Editing a nanobody against S-adenosylmethionine decarboxylase proenzyme

The target is S-adenosylmethionine decarboxylase proenzyme from Candidatus Aenigmatarchaeota archaeon.

Target sequence: MKRKPGTHILVEMYGCDEKKIDDIFFVKKVFRKAIKESGLKSLKSVFYKFNPQGITGVALLTSSHISIHTWPEYRVLFLDIFACDERKKAIKAMEVFLKEFQPKRYKKKILSRGYIYQR

Starting nanobody, numbered sequentially along the chain: QVQLVETGGGLVQAGGSLRLSCATSGFTISDNVVGWYRQAPGKERELVASIFFTGSTYYADSVKGRFTISRDNAKNTISLEMNSLKPDDTAVYYCNIVPDIDGGGGNWGQGTQVTVSS

Predicted starting complex, target first:
């Protein structure tokens, strides 16, 4: 039987606190919390703070990734979570991001990706 | 279409309890972040409690330990159990989903009045 092992969660958050989404320490803290509470495992992460504002970050996980782009001037952020065979963990990670950033509005899309035969 | 109808409000003495209910239709509860809000006269509407996709919850500091949000996906209902009520809890209570960018879930219902007397 075939199955789709990849879960790809795309999130747009609107009306975020401008200061929180421009605070590289807060963003890193949210990443650590989301990874810990979801049960995903981190290998490496890279975060870059732009001048005058904005953050891009990526966490490389054992079979997945989390990436973020923040646009403080519009109070918006974009979040990607990709996880292989760990759908519940990916959804839990998304919950942590939503709780910590408290957007006024958000949009999410959850995609099932890939195509493999089970032996 | 999305519909949310609040019931269960009323007059209660301080220290008492009420259970609010939200009947929902037009969406899947577990696919959304759903919450209870309240608005007292002259104040902005505030989020009181929410329940997330996997069932984890959030509570405002003013109600933590006294209020419990729950959902029943099969019955399409969301509930707020309110204990140890205080006069400051007096407000119209609303349930709603967190709206997306296209405005889904941003329409408020009539709400249900909760009045706590001293």

All structures and binding effects here are computed estimates that would need experimental confirmation.

In the first trial, does G55P/S56H/P99A increase binding, decrease it or leave it unchanged? Predicted binding falls sharply against the reference, meaning the best design so far, here the starting nanobody. The variant has no reliable placement on the target. In the binder's CDR2, Gly55 grazes target Glu95 and Ser56 hydrogen-bonds to target Glu95 and Lys99. In CDR3, Pro99 lies against target Arg105 and pairs backbones with target Tyr106. Both loops change, so no single edit can be blamed.

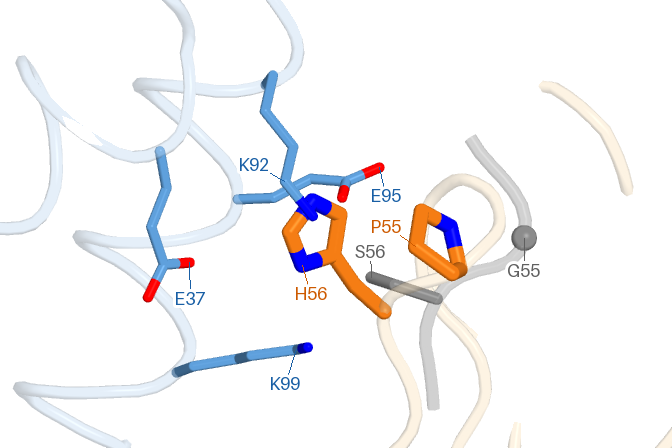
S56H and G55P, laid onto the earlier pose near target Lys92, Glu95 and Lys99, with old side chains gray, new ones orange and target residues blue. Throughout, dashed lines are the polar contacts of just the one model drawn; the text goes by what most predictions agree on, which may be fewer bonds.

Is I101A a gain, a loss or neutral for binding? It is a predicted gain and becomes the reference. Binder Ile101 in CDR3 rests against target Tyr14. Alanine keeps that contact and adds a backbone hydrogen bond with target Tyr106. The smaller side chain may let the loop settle closer to the target's strand.

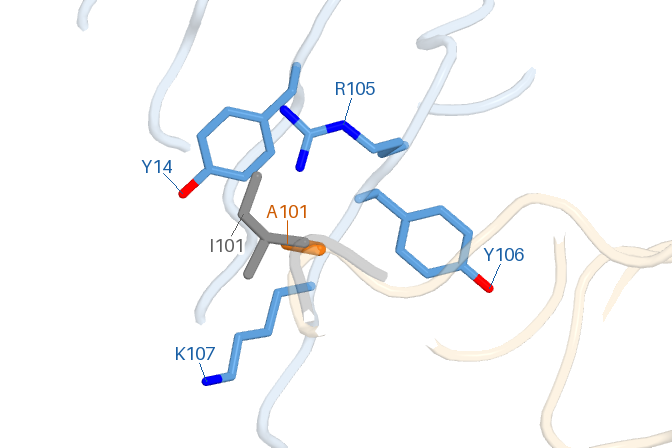
I101A beside target Tyr14, Arg105, Tyr106 and Lys107.

Could you say whether F52I/F53S/S56G is a favourable change? No, it is predicted to be strongly unfavourable, and its position on the target is uncertain. Binder Phe52 covers Glu95, Leu98 and Lys99 on the target's helix, while Phe53 reaches target Ile91, Met94, Glu95, Leu98, Tyr106 and Lys108. Removing both rings probably strips away much of the buried surface, though the Ser56 hydroxyl that bonds to target Glu95 goes too.

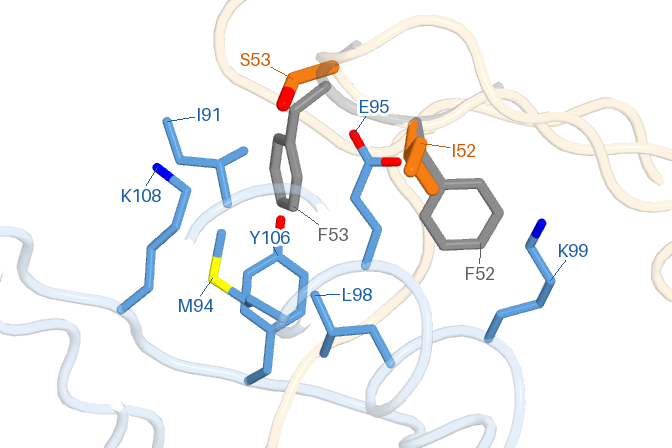
F53S and F52I, laid onto the earlier pose near target Ile91, Met94, Glu95, Leu98 and Tyr106.

Does P99A alone raise binding, lower it or leave it as it is? It lowers predicted binding, and the complex cannot be modelled with confidence. Binder Pro99 bonds to target Tyr106 through its backbone, which alanine could also do. What is lost may be the proline ring's restraint on the shape of CDR3.

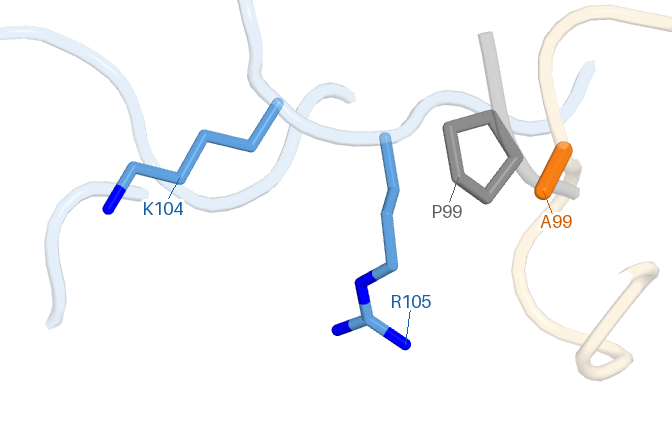
P99A near target Lys104 and Arg105.

Would you label P99S a gain, a loss or neutral? It is a computed loss, again without a dependable pose. Serine offers a hydroxyl but, like alanine, frees the binder's backbone. This fits the idea that proline holds the loop ready to pair with target Tyr106.

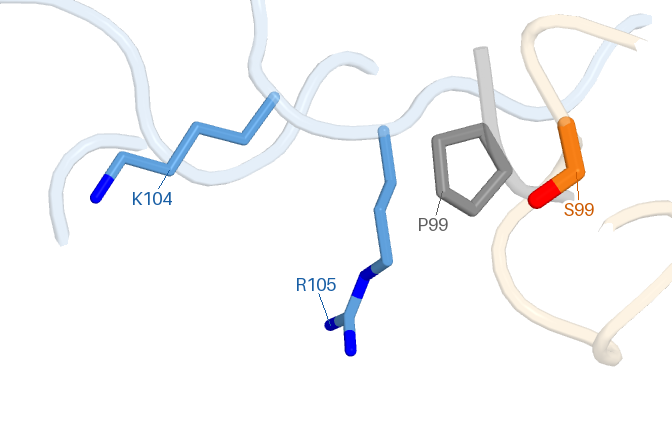
P99S near target Lys104 and Arg105.

Is A101S/D102F favourable for binding? No, the prediction is much worse, with no settled arrangement of the two proteins. Binder Ala101 touches target Tyr14 and bonds to the backbone of target Tyr106, while binder Asp102 forms a salt bridge with target Lys107. The edits make the first site polar and replace the second's charge with a bulky ring. Their effects cannot be separated.

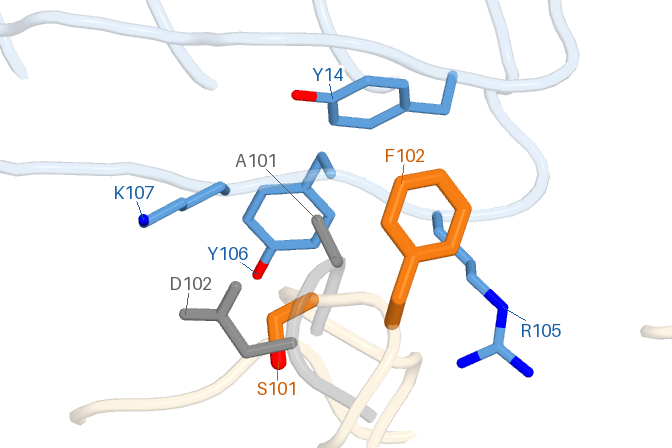
A101S and D102F near target Tyr14, Arg105, Tyr106 and Lys107.

With D31V, is binding increased, decreased or unchanged? It is greatly decreased in the prediction, and the binder's placement becomes unreliable. Asp31 in the binder's CDR1 hydrogen-bonds to target Lys108 through its backbone, so the contacts do not explain why its side chain matters. Its negative charge may suit this lysine-rich target, or it may help shape the loop.

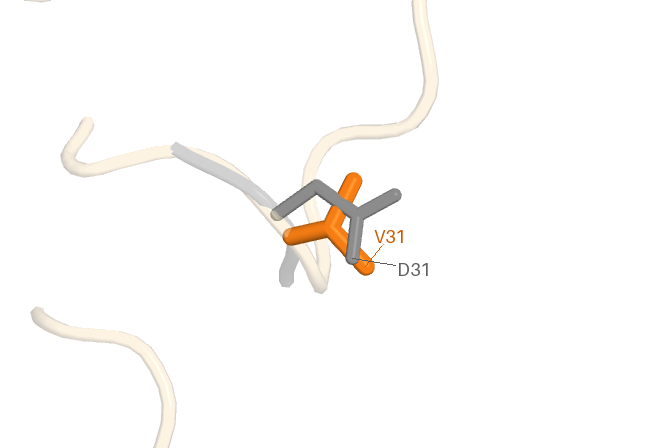
D31V, with no target residue close enough to be drawn.

Does N32S/Y58T/D100E count as a gain, a loss or neutral? It counts as a large predicted loss, with no trustworthy pose. Binder Asn32 only brushes target Tyr106, and binder Asp100 is similarly marginal at target Arg105 and Tyr106. Binder Tyr58 leans on target Lys99, so losing its ring could matter, but disturbed loop shapes are also possible.

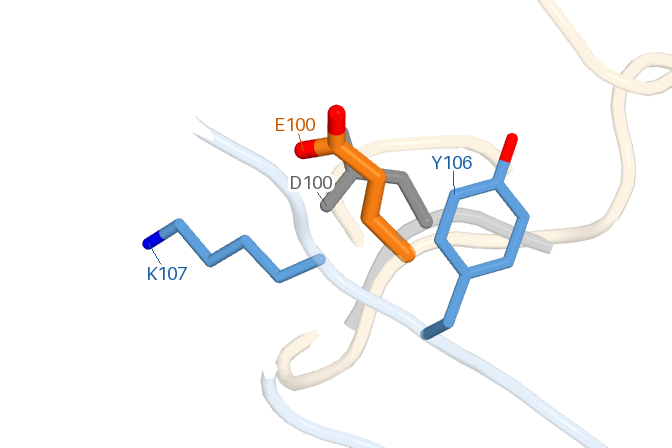
D100E near target Tyr106 and Lys107.

Would you call P99Y/A101W a favourable change? No, it is modelled as unfavourable. Binder Tyr99 keeps the backbone bond with target Tyr106 and touches target Arg105. Binder Trp101 spreads over target Tyr14, Arg105 and Lys107 but lacks alanine's backbone bond. Elsewhere, binder Asp31 loses its bond to target Lys108, and binder Phe53 and Val98 leave target Tyr106. The large rings seem to win local contact by displacing the rest of the interface.

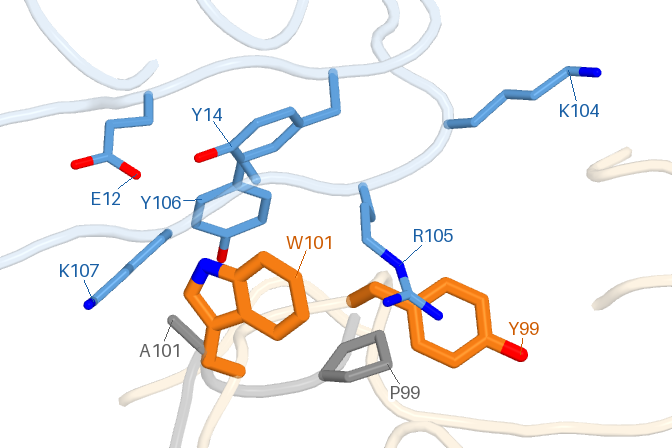
A101W and P99Y, with the old binder laid onto the new pose, near target Tyr14, Arg105, Tyr106 and Lys107.

Does G55K/Y58L/V98H strengthen binding, weaken it or make no difference? It is expected to weaken it. Binder His98 keeps valine's contact with target Tyr106, reaches target Lys104 and hydrogen-bonds to the backbone of target Pro103. However, binder Leu58 only skims target Lys99 and Gln102, and binder Lys55 stays as peripheral to target Glu95 as glycine was. Binder Phe52 also loses target Leu98, and Phe53 loses target Tyr106. This looser packing may outweigh the new bond.

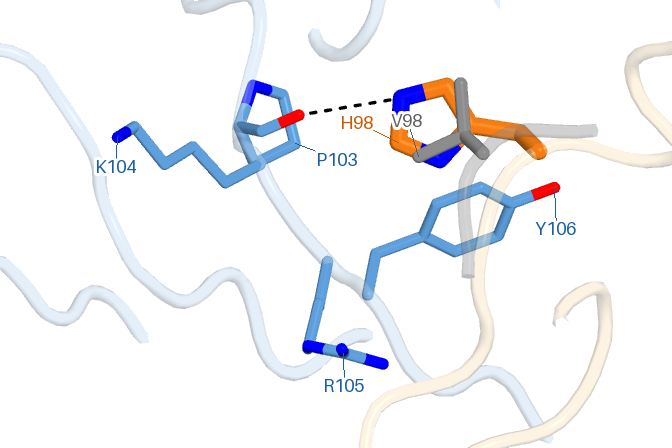
V98H beside target Pro103, Lys104, Arg105 and Tyr106.

Is the D31L variant a gain, a loss or neutral? It is a large computed loss, and no convincing complex emerges. Binder Asp31's backbone bond to target Lys108 again offers no direct explanation. Leucine fares like valine, suggesting that a hydrophobic side chain is a poor substitute here.

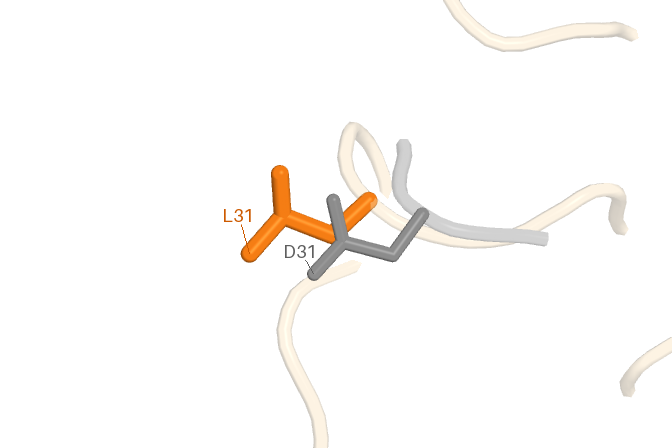
D31L, with no target residue near enough to be shown.

Could you say whether V98G is favourable? No, it is predicted to be very unfavourable, leaving the pose in doubt. Binder Val98 in CDR3 sits against target Tyr106. Glycine has no side chain to cover that ring and makes the backbone more flexible, and either could contribute.

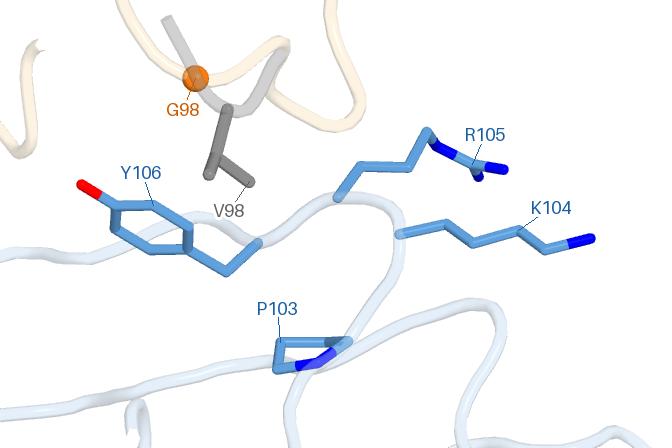
V98G near target Pro103, Lys104, Arg105 and Tyr106.

Under T54S/P99I/A101G, does binding rise, fall or hold steady? Predicted binding falls steeply, with no secure placement. Binder Thr54 nestles against target Glu95 and hydrogen-bonds to it through both backbone and side chain. Serine keeps the hydroxyl but drops the methyl. The other edits probably loosen the stretch of CDR3 paired with target Tyr106, so the threonine's own importance remains open.

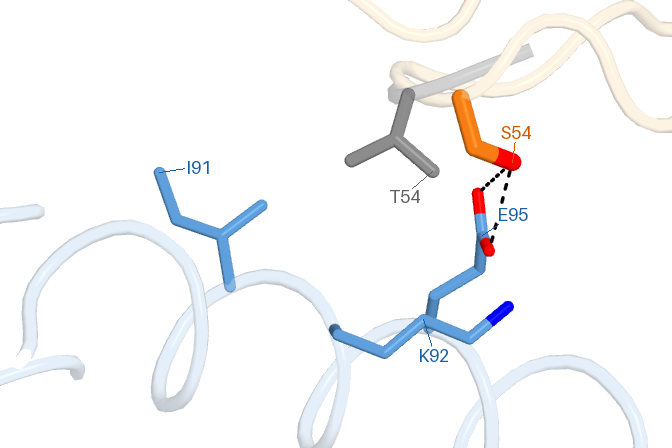
T54S near target Ile91, Lys92 and Glu95.

How would you label P99D/A101L: gain, loss or neutral? It is a large modelled loss, without a reliable pose. Both binder positions pair backbones with target Tyr106 in the reference. Aspartate might seem suited to the basic residues nearby, but it removes the proline, while leucine returns bulk to the site facing target Tyr14. Either could upset the pairing.

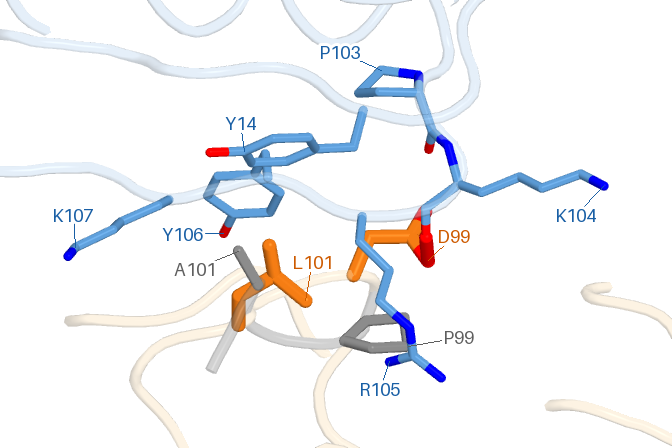
A101L and P99D near target Tyr14, Lys104, Arg105, Tyr106 and Lys107.

Is V33I/F52Y a favourable change? Yes, it is predicted to be strongly favourable and becomes the reference. Binder Ile33 in CDR1 loses valine's backbone bond to target Tyr106, but still touches that residue and now reaches target Leu98. Binder Tyr52 keeps the ring's contacts with target Glu95, Leu98 and Lys99 and adds a hydrogen bond to target Gln102. Each edit adds a single heavy atom, plausibly improving an existing fit, though neither is tested alone.

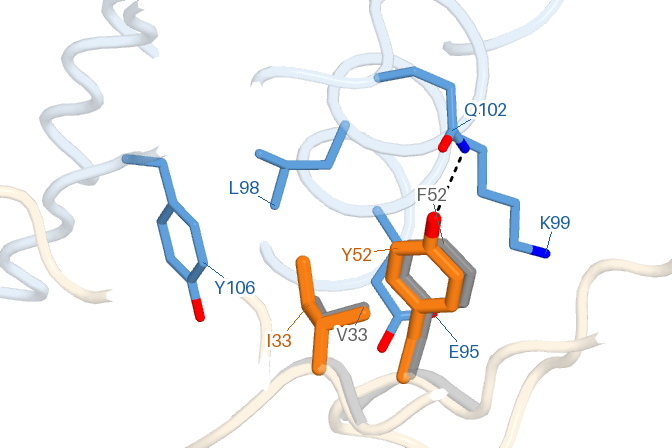
F52Y and V33I beside target Glu95, Leu98, Lys99, Gln102 and Tyr106.

On this new reference, does P99Y increase binding, decrease it or leave it unchanged? It greatly decreases computed binding. Binder Tyr99 hydrogen-bonds to target Gln102 and touches target Pro103 and Tyr106, but gives up proline's backbone pairing with Tyr106 and its contact with target Arg105. Binder Thr54 gains target Lys92, yet Ile33 loses target Leu98, Val98 loses target Tyr106, and Ser56 loses its bond to target Lys99. The ring appears to shift the binder out of its fit.

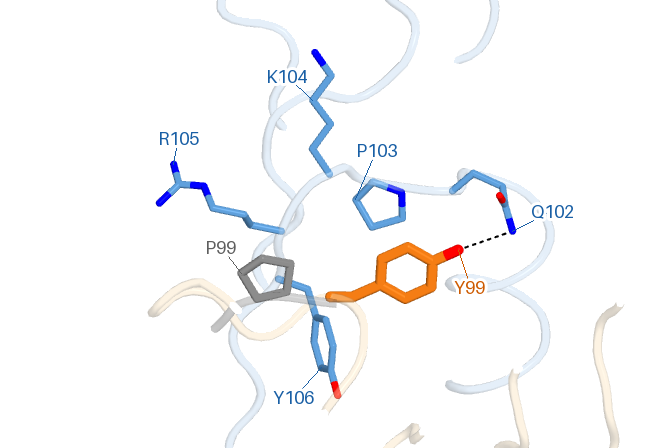
P99Y beside target Gln102, Pro103, Arg105 and Tyr106.

Is S56G/V98R/D102E a gain, a loss or neutral? It is a predicted gain and becomes the reference. Binder Arg98 keeps contact with target Tyr106 and hydrogen-bonds to the backbone of target Pro103, as suits a long side chain with a polar tip. Binder Gly56 trades serine's bonds to target Glu95 and Lys99 for a backbone bond to Glu95, and Thr54 gains target Lys92. Binder Glu102 makes no lasting contact, so the salt bridge to target Lys107 goes, as does binder Ala101's backbone pairing with target Tyr106. Arginine may help, but histidine made the same bond in a losing combination, and no edit is isolated.

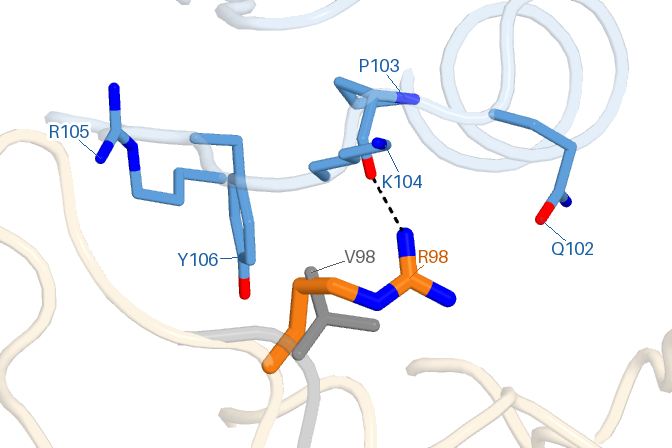
V98R beside target Gln102, Pro103, Lys104 and Tyr106.

Would you say F53A is favourable? No, it is modelled as strongly unfavourable, with no dependable pose. Binder Phe53 spans Ile91, Met94, Glu95 and Leu98 on the target's helix and Tyr106 and Lys108 on its strand. A methyl group cannot fill that space, which points to the ring as a hydrophobic anchor.

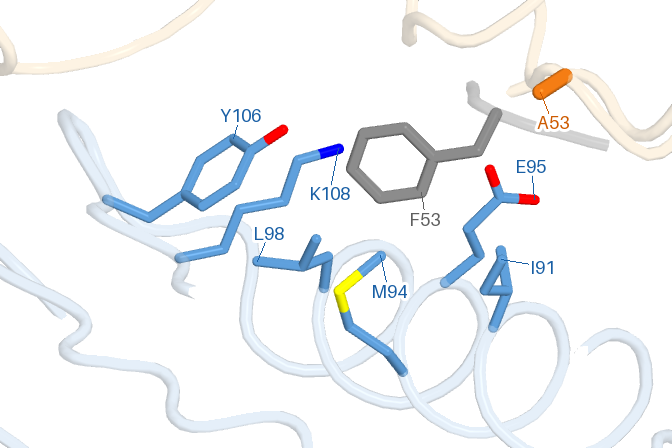
F53A near target Ile91, Met94, Glu95, Leu98, Tyr106 and Lys108.

The best design carries I101A, V33I/F52Y and S56G/V98R/D102E. It is predicted to bind far better than the start, and its interface is modelled with confidence.

Final sequence: QVQLVETGGGLVQAGGSLRLSCATSGFTISDNIVGWYRQAPGKERELVASIYFTGGTYYADSVKGRFTISRDNAKNTISLEMNSLKPDDTAVYYCNIRPDAEGGGGNWGQGTQVTVSS

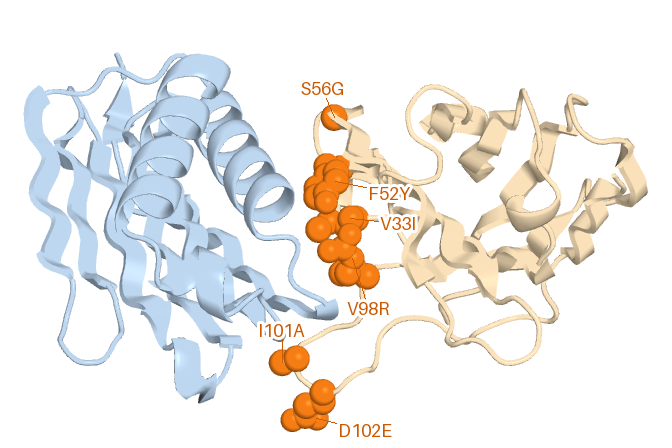
The whole final complex, with the target pale blue, the binder pale orange and side chains that differ from the start as orange spheres.

Against this target, the predictions favor a binder that grips the helix and the neighbouring strand together. On the helix side, they favor Phe53 between the two, Tyr52 over target Leu98 with its hydroxyl reaching target Gln102, and Ile33 bridging target Leu98 and Tyr106. Binder Thr54 and Gly56 supply hydrogen bonds to target Glu95. Along the strand, they favor Pro99 for backbone pairing with target Tyr106 and a small Ala101 against target Tyr14. Binder position 98 needs a side chain that covers target Tyr106, with arginine also reaching the backbone of target Pro103.

The predictions argue against shrinking binder Phe53, putting glycine at 98, making Asp31 hydrophobic or replacing Pro99, even with a residue that makes new contacts. Variants that remove binder Tyr58 or enlarge Ala101 also fare worse, though only in combination with other edits. The salt bridge to target Lys107 appears dispensable in the final setting.